The target was a GCN5-like N-acetyltransferase domain-containing protein from Betaproteobacteria, possibly a single domain of it. Its site combined an exposed helix, a cluster of arginines and a partly hydrophobic region along several strands.

Target sequence: MITIRPATPEDLPALFAYLGEQLAENGRDGLLFQPMAPTTEGVPLAMRERFSAGMTSSPGHPGWRHVWIALDDDGAIAGHIDLRGRPEPASSHRTLLGMGVRHDLRRAGIGTRLVQEALAWARASGFAWVDLEVLSQNHKARALYVRMGFVETGEVPDLYRIEGQSIGAVSMSLRM

Starting binder, a 63-residue minibinder: MEFMTFEEYERREAAALRAYVRRLIAEDDDDDSDELIAALKLSDEELIELVRQAEAMDDFMNV

This is the structural model for those sequences.
């Protein structure tokens, strides 16, 4: 049974251990989901700060972040999703989405449920749009977001060159 | 409404990162003390670069 709830600061040690494992999967089977080399060093310091500070900030304040975690029967994190503020005040009516599901537990149901939770909160909170970025080759993520109502708003081909590979990026948005 | 320049935003993020590092060191017992000590020595410009890298990782979190 999977339980989904908002994360609190007390969840951060477990969340960072989980996220470190997710970051180490970048490049698994030769496929990148982030435009950088895989890391086995855990969650970078600046990213840990962004989560810590963001989760204690109210929406509309600089750097705000709202995180949900999916927990399995043992209480281990099986997935996460967050919404966070865009950097400029002029785009405060929009929010950015990021998520992940543990590789060995990837089931369409967990990802769908996480997105549903975040979108329900965004709608209730009055955001006009939800935005995300995804590498062009991440076909599973793109398909999930399309099923959830996101529209691909643009693709930039050959945006990154990593280890001799040309990799594009896709922007996706959902109007609330 | 108060508007902030992008440079002011980045410097505030760098300052927040510096404060975070100092807080972690003061709270003791961090297994990453070498990382934290090294981070204390970084310039504002170097901290801004770390913030930019973290933002890029955030932008493409889709696993």
């Amino acid at each position: 049974m999977i339980t989904i709830r908002p994360a609190t600061p007390e969840d951060l040690p477990a969340l960072f251990a989980y996220l470190g494992e997710q970051l180490a999967e970048n490049g698994r089977d030769g496929l990148l989901f982030q435009p950088m080399a895989p890391t086995t060093e855990g969650v970078p310091l600046a990213m840990r700060e962004r989560f810590s500070a963001g989760m204690t900030s109210s929406p509309g304040h600089p750097g705000w972040r709202h995180v949900w975690i999916a927990l399995d029967d043992d209480g281990a994190i099986a997935g996460h999703i967050d919404l966070r503020g865009r950097p400029e005040p002029a785009s405060s009516h929009r929010t950015l989405l990021g998520m992940g599901v543990r590789h060995d537990l990837r089931r369409a149901g967990i990802g769908t449920r996480l997105v549903q939770e975040a979108l329900a909160w965004a709608r209730a909170s009055g955001f006009a749009w939800v935005d995300l970025e995804v590498l062009s080759q991440n076909h599973k993520a793109r398909a999930l977001y399309v099923r959830m109502g996101f529209v691909e708003t643009g693709e930039v081909p050959d945006l990154y060159r990593i280890e001799g590979q040309s990799i594009g990026a896709v922007s996706m948005s959902l109007r609330m | 409404m108060e508007f902030m320049t992008f440079e002011e935003y980045e410097r505030r993020e760098a300052a927040a990162l510096r404060a975070y590092v100092r807080r972690l060191i003061a709270e003791d017992d961090d297994d990453d003390s070498d990382e934290l000590i090294a981070a204390l020595k970084l310039s504002d410009e170097e901290l801004i670069e770390l913030v930019r890298q973290a933002e890029a990782m955030d932008d493409f979190m889709n696993v």

The binder's first helix lay against target Leu45 and Glu49, its third met the arginines, and its tail, residues 60 to 63, followed the strands. All structures and binding outcomes described here were computed, and none was measured.

## Step 1: Positions 20 and 60

Tyr20Lys with Phe60Asn was predicted to be very harmful. No reliable complex emerged. Binder Tyr20 had covered the target helix around Leu45, while Phe60 had nestled among target Pro35, Val134, Leu135 and Tyr160. Polar replacements probably suited these surfaces poorly.

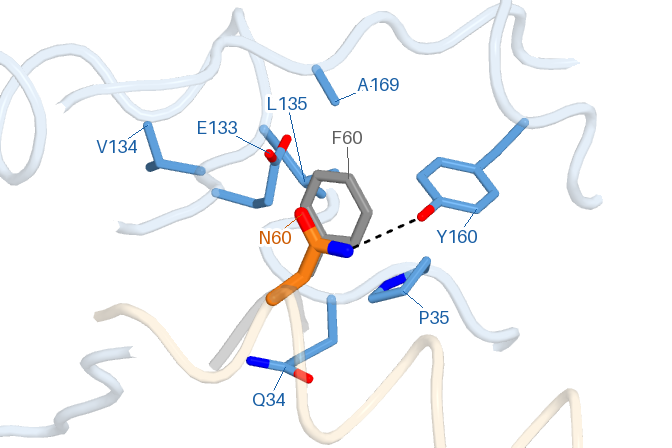
Phe60Asn, with the old side chain gray, the new one orange, and target residues including Pro35, Leu135 and Tyr160 blue. Each close-up shows one of several predicted models, with close polar atoms joined by dashes; the description keeps to bonds found in a majority of the models.

## Step 2: Positions 17, 32 and 58

Leu17Phe, Asp32Met and Asp58Glu gave a predicted loss. Binder Glu58 kept the salt bridges to target Arg50, Arg65 and Arg84, but Phe17 lacked leucine's contact with target Glu49. Met32 reached target Arg48, whose bridge to binder Glu35 disappeared.

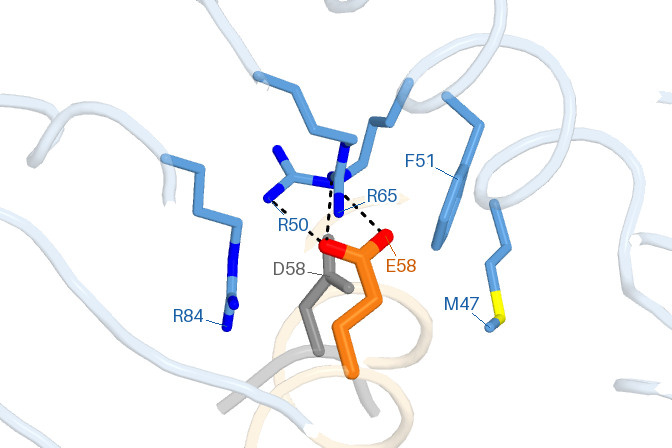
Asp58Glu beside target Arg50, Arg65 and Arg84.

## Step 3: Positions 16, 17, 20 and 54

Ala16Asn, Leu17Met, Tyr20Phe and Ala54Trp were expected to hurt badly. The binder could not be placed with confidence. Its Ala54 had rested against target Ala46 and Met47, where tryptophan may have been too bulky.

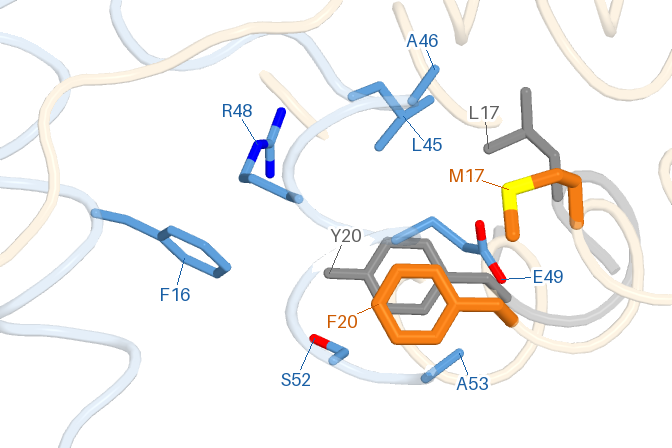
Tyr20Phe and Leu17Met, overlaid on the earlier pose near target Leu45 and Glu49.

## Step 4: Positions 16, 55 and 57

Ala16Arg, Glu55Met and Met57Ile were predicted to be helpful, and this variant became the current lead. Where alanine had only grazed target Glu49, Arg16 formed a salt bridge and also reached target Ala53. That pairing may have outweighed reduced contact elsewhere: Met55 drew back from target Arg50, and Ile57 lost target Leu23 while keeping Met36, Pro44 and Met47.

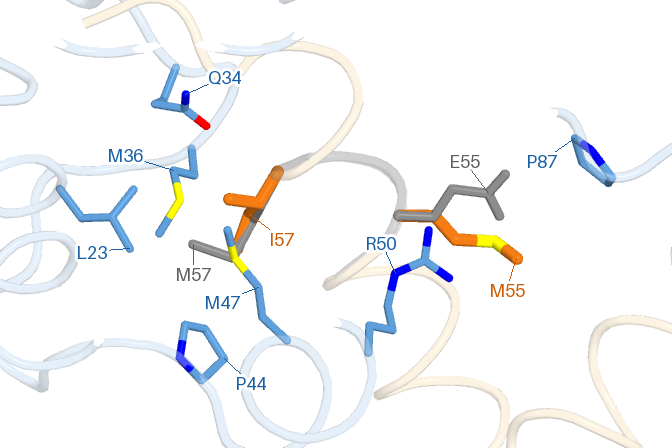
Met57Ile and Glu55Met with target Met36, Pro44, Met47 and Arg50.

## Step 5: Positions 56 and 60

Ala56Arg with Phe60Gly was predicted to be damaging. Binder Arg56, like alanine, only skimmed the target. Glycine gave up the ring's packing against target Val134, Leu135 and Tyr160, the likelier cause.

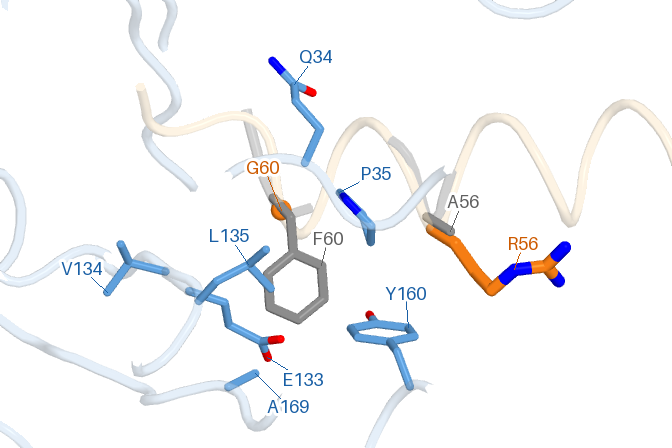
Phe60Gly and Ala56Arg near target Pro35, Leu135 and Tyr160.

## Step 6: Positions 9 and 35

A large predicted loss followed Tyr9Val and Glu35Asp. Valine retained little of tyrosine's contact with target Pro87, and aspartate lost the salt bridge to target Arg48. Both replacements were probably too short.

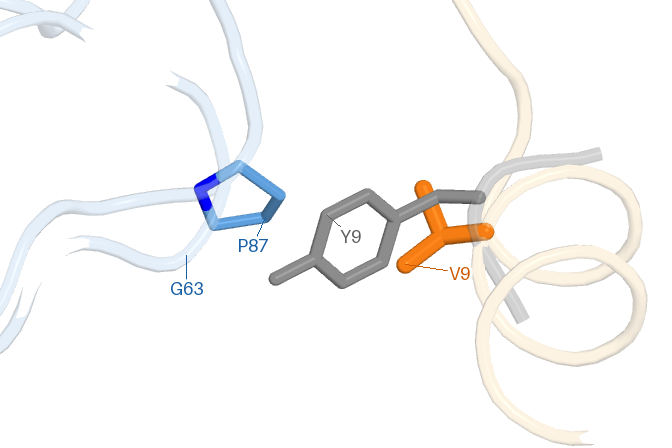
Tyr9Val beside target Gly63 and Pro87.

## Step 7: Positions 56, 60 and 61

Ala56Arg, Phe60Gly and Met61Phe were predicted to be very harmful. Binder Phe61 added contacts with target Leu19 and Leu23, but the Phe60 packing was gone and Asn62 no longer rested on target Tyr145. Adding Met61Phe thus deepened the predicted loss of step 5 in this glycine background.

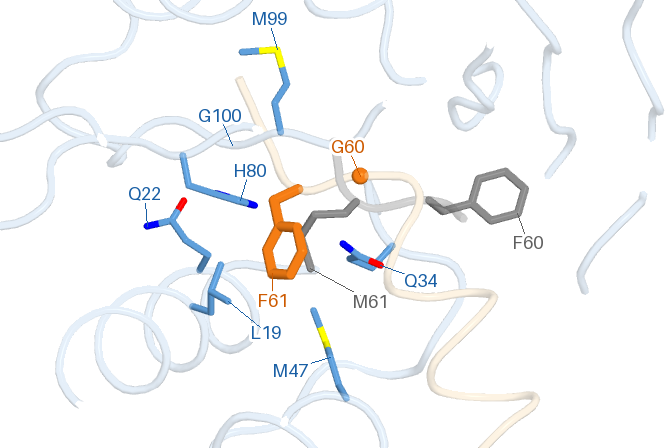
Met61Phe and Phe60Gly with target Leu19, Met47 and His80.

## Step 8: Positions 9, 62 and 63

Tyr9Lys, Asn62Lys and Val63Lys were expected to hurt greatly. No dependable binding arrangement was found. Binder Asn62 had hydrogen-bonded to target Tyr145 and the Glu133 backbone, a geometry that a long, charged lysine was unlikely to reproduce.

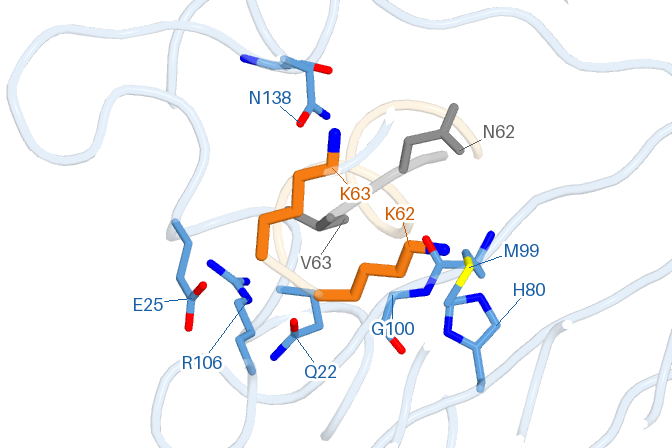
Asn62Lys and Val63Lys, superimposed on the earlier pose near target Gln22, Met99 and Asn138.

## Step 9: Positions 6, 59, 61 and 63

Phe6Leu, Asp59Arg, Met61Phe and Val63Ser produced a predicted gain and were carried forward. The charge reversal at binder position 59 traded a salt bridge with target Arg84 for one with Glu133. Phe61, now beside an intact Phe60, spread across target Leu19, Leu23 and Phe33, a hydrophobic patch suited to a ring. Ser63 added a hydrogen bond to target Gln22, and Leu6 stayed on target Pro87. No edit could be credited alone.

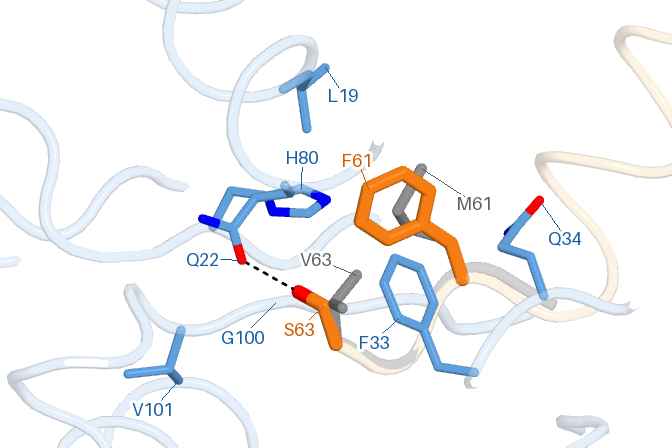
Met61Phe and Val63Ser among target Leu19, Gln22, Phe33 and His80.

## Step 10: Positions 33, 56 and 60

Ser33Val, Ala56Arg and Phe60Gly were predicted to be severely damaging. Binder position 33 made no lasting contact before or after, and 56 remained marginal. Glycine again vacated the ring's pocket, while binder Met4 and Leu6 lost target Pro89 and Pro87.

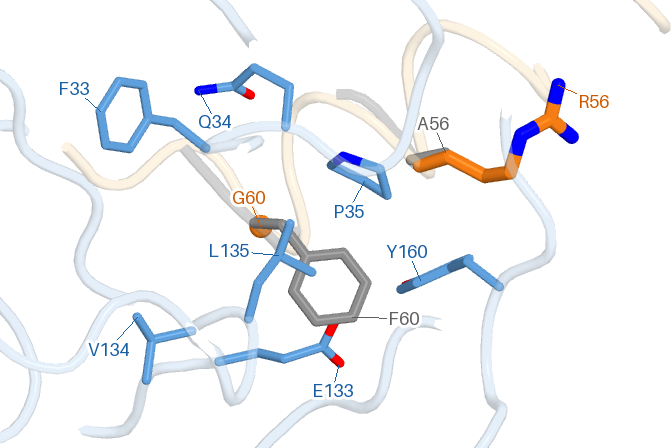
Phe60Gly and Ala56Arg with target Pro35, Val134 and Tyr160.

## Step 11: Positions 20, 23 and 59

Tyr20Lys, Arg23Tyr and Arg59His brought a large predicted loss. The binder's placement became uncertain. Its Arg23 had only brushed target Ser52, so removing the Tyr20 ring from target Leu45, or the Arg59 charge from target Glu133, seemed more likely to matter.

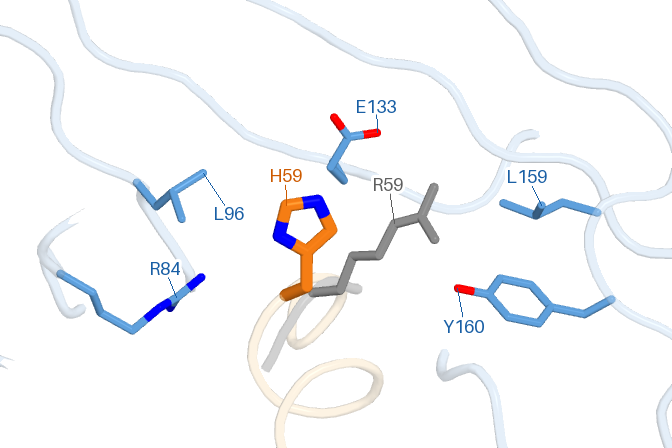
Arg59His near target Arg84, Glu133 and Tyr160.

## Step 12: Positions 9, 35, 61 and 63

Tyr9Phe, Glu35Asp, Phe61Trp and Ser63Val were expected to hurt. Binder Trp61 occupied much the same patch and hydrogen-bonded to target Gln22, but the other edits shed polar links. Phe9 lacked the hydroxyl for the target Gly63 backbone, Asp35 missed target Arg48, and Val63 lost hydrogen bonds to target Gln22 and Val101.

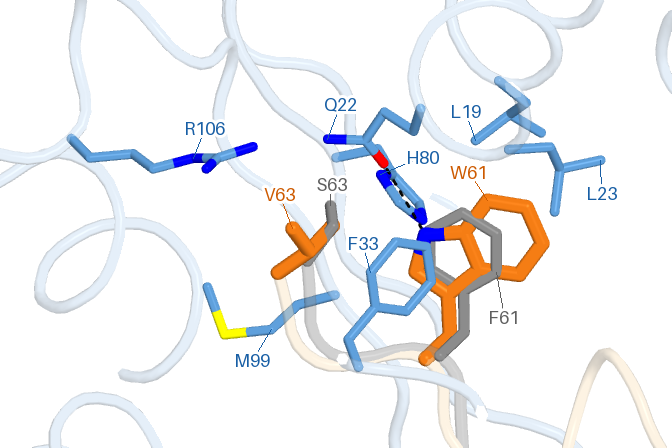
Phe61Trp and Ser63Val beside target Leu19, Gln22 and Phe33.

## Step 13: Positions 32 and 60

Asp32Asn with Phe60Gly was predicted to be harmful. Neither residue at binder position 32 engaged the target steadily, which again pointed to the missing ring against target Val134, Leu135 and Tyr160.

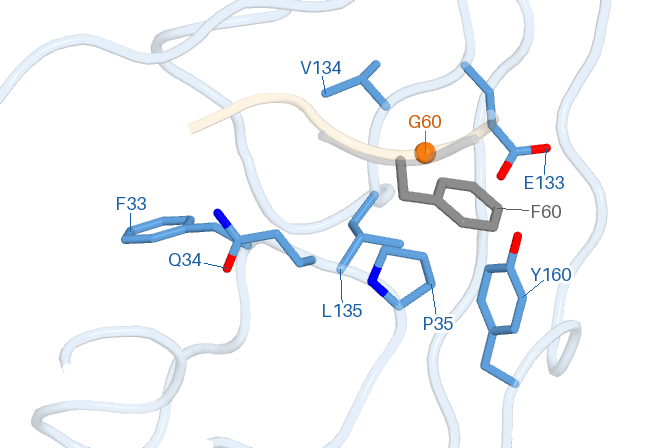
Phe60Gly with target Val134, Leu135 and Tyr160.

## Step 14: Positions 9 and 60

Tyr9Met and Phe60Arg were predicted to be highly damaging. No trustworthy complex was obtained. Arginine offered bulk, but its charge probably suited the largely nonpolar pocket poorly, and methionine could not supply tyrosine's hydrogen bond to target Gly63.

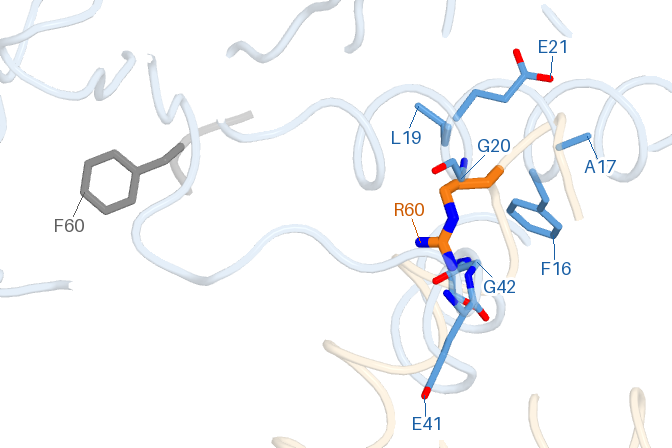
Phe60Arg, overlaid on the earlier pose, with target Phe16, Leu19 and Glu21.

## Step 15: Positions 25 and 58

Ile25Leu with Asp58Glu was predicted to be advantageous, and both joined the current lead. Binder position 25 had no steady target contact either way. The longer Glu58 kept bridges to target Arg50 and Arg65 and added one to Arg84, despite the nearby negative charge of target Asp82. The same edit had accompanied a predicted loss in step 2, but with different companion edits, and when Asp58 already bridged Arg84.

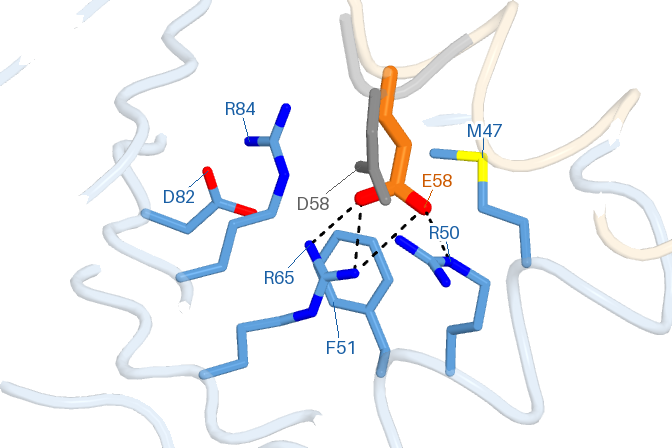
Asp58Glu among target Arg50, Arg65, Asp82 and Arg84.

## Step 16: Positions 17, 58, 59 and 62

Leu17Lys, Glu58Tyr, Arg59Leu and Asn62Val gave a large predicted loss. The binding mode was left unresolved. The edits put a charge where leucine had met target Leu45 and removed side chains that had paired with the target's arginines, Glu133 and Tyr145. Any of these changes could have contributed.

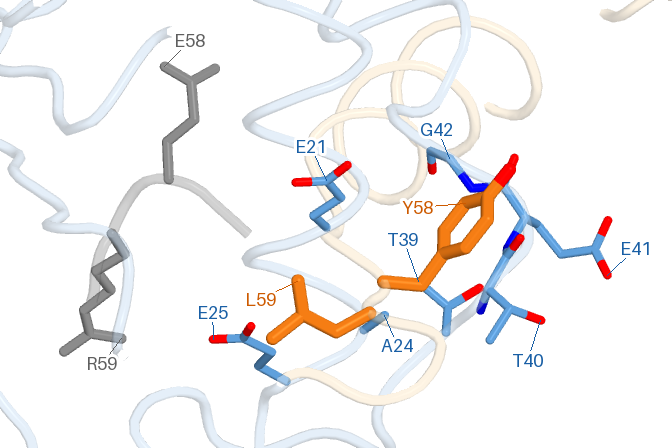
Glu58Tyr and Arg59Leu, superimposed on the earlier pose, with target Glu21, Glu25 and Glu41.

## What the predictions favored

The best design came from step 15 and combined the edits of steps 4, 9 and 15, for a large predicted gain over the start and a confidently modelled interface.

Final sequence: MEFMTLEEYERREAARLRAYVRRLLAEDDDDDSDELIAALKLSDEELIELVRQAMAIERFFNS

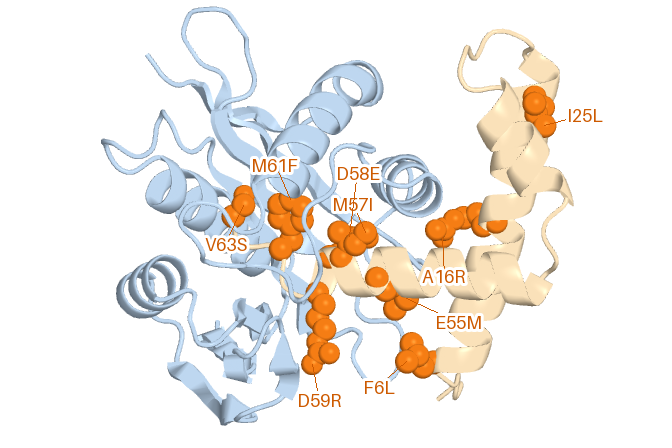
The final complex, with the target pale blue, the binder pale orange and side chains that differ from the start as orange spheres.

Because edits always came in groups, preferences at single positions remained inferences. In the binder's tail, the predictions favored phenylalanine at 60 against target Leu135 and Tyr160 and, alongside it, a second phenylalanine at 61 against target Leu19 and Leu23. Small hydrogen-bonding side chains, Asn62 and Ser63, completed the tail, whose backbone paired with target Met99 and Val101.

Along the helices, they favored long side chains of complementary charge: binder Glu58 for the target's arginine cluster, Arg59 for target Glu133, Arg16 for target Glu49 and Glu35 for target Arg48. Binder Tyr9 supplied packing on target Pro87, while Leu17, Tyr20, Ala54 and Ile57 covered the target helix around Leu45 and Met47. The changes to avoid, each seen repeatedly and only in predicted losses, were replacing binder Phe60, Tyr9, Leu17, Tyr20 or Asn62, and shortening Glu35.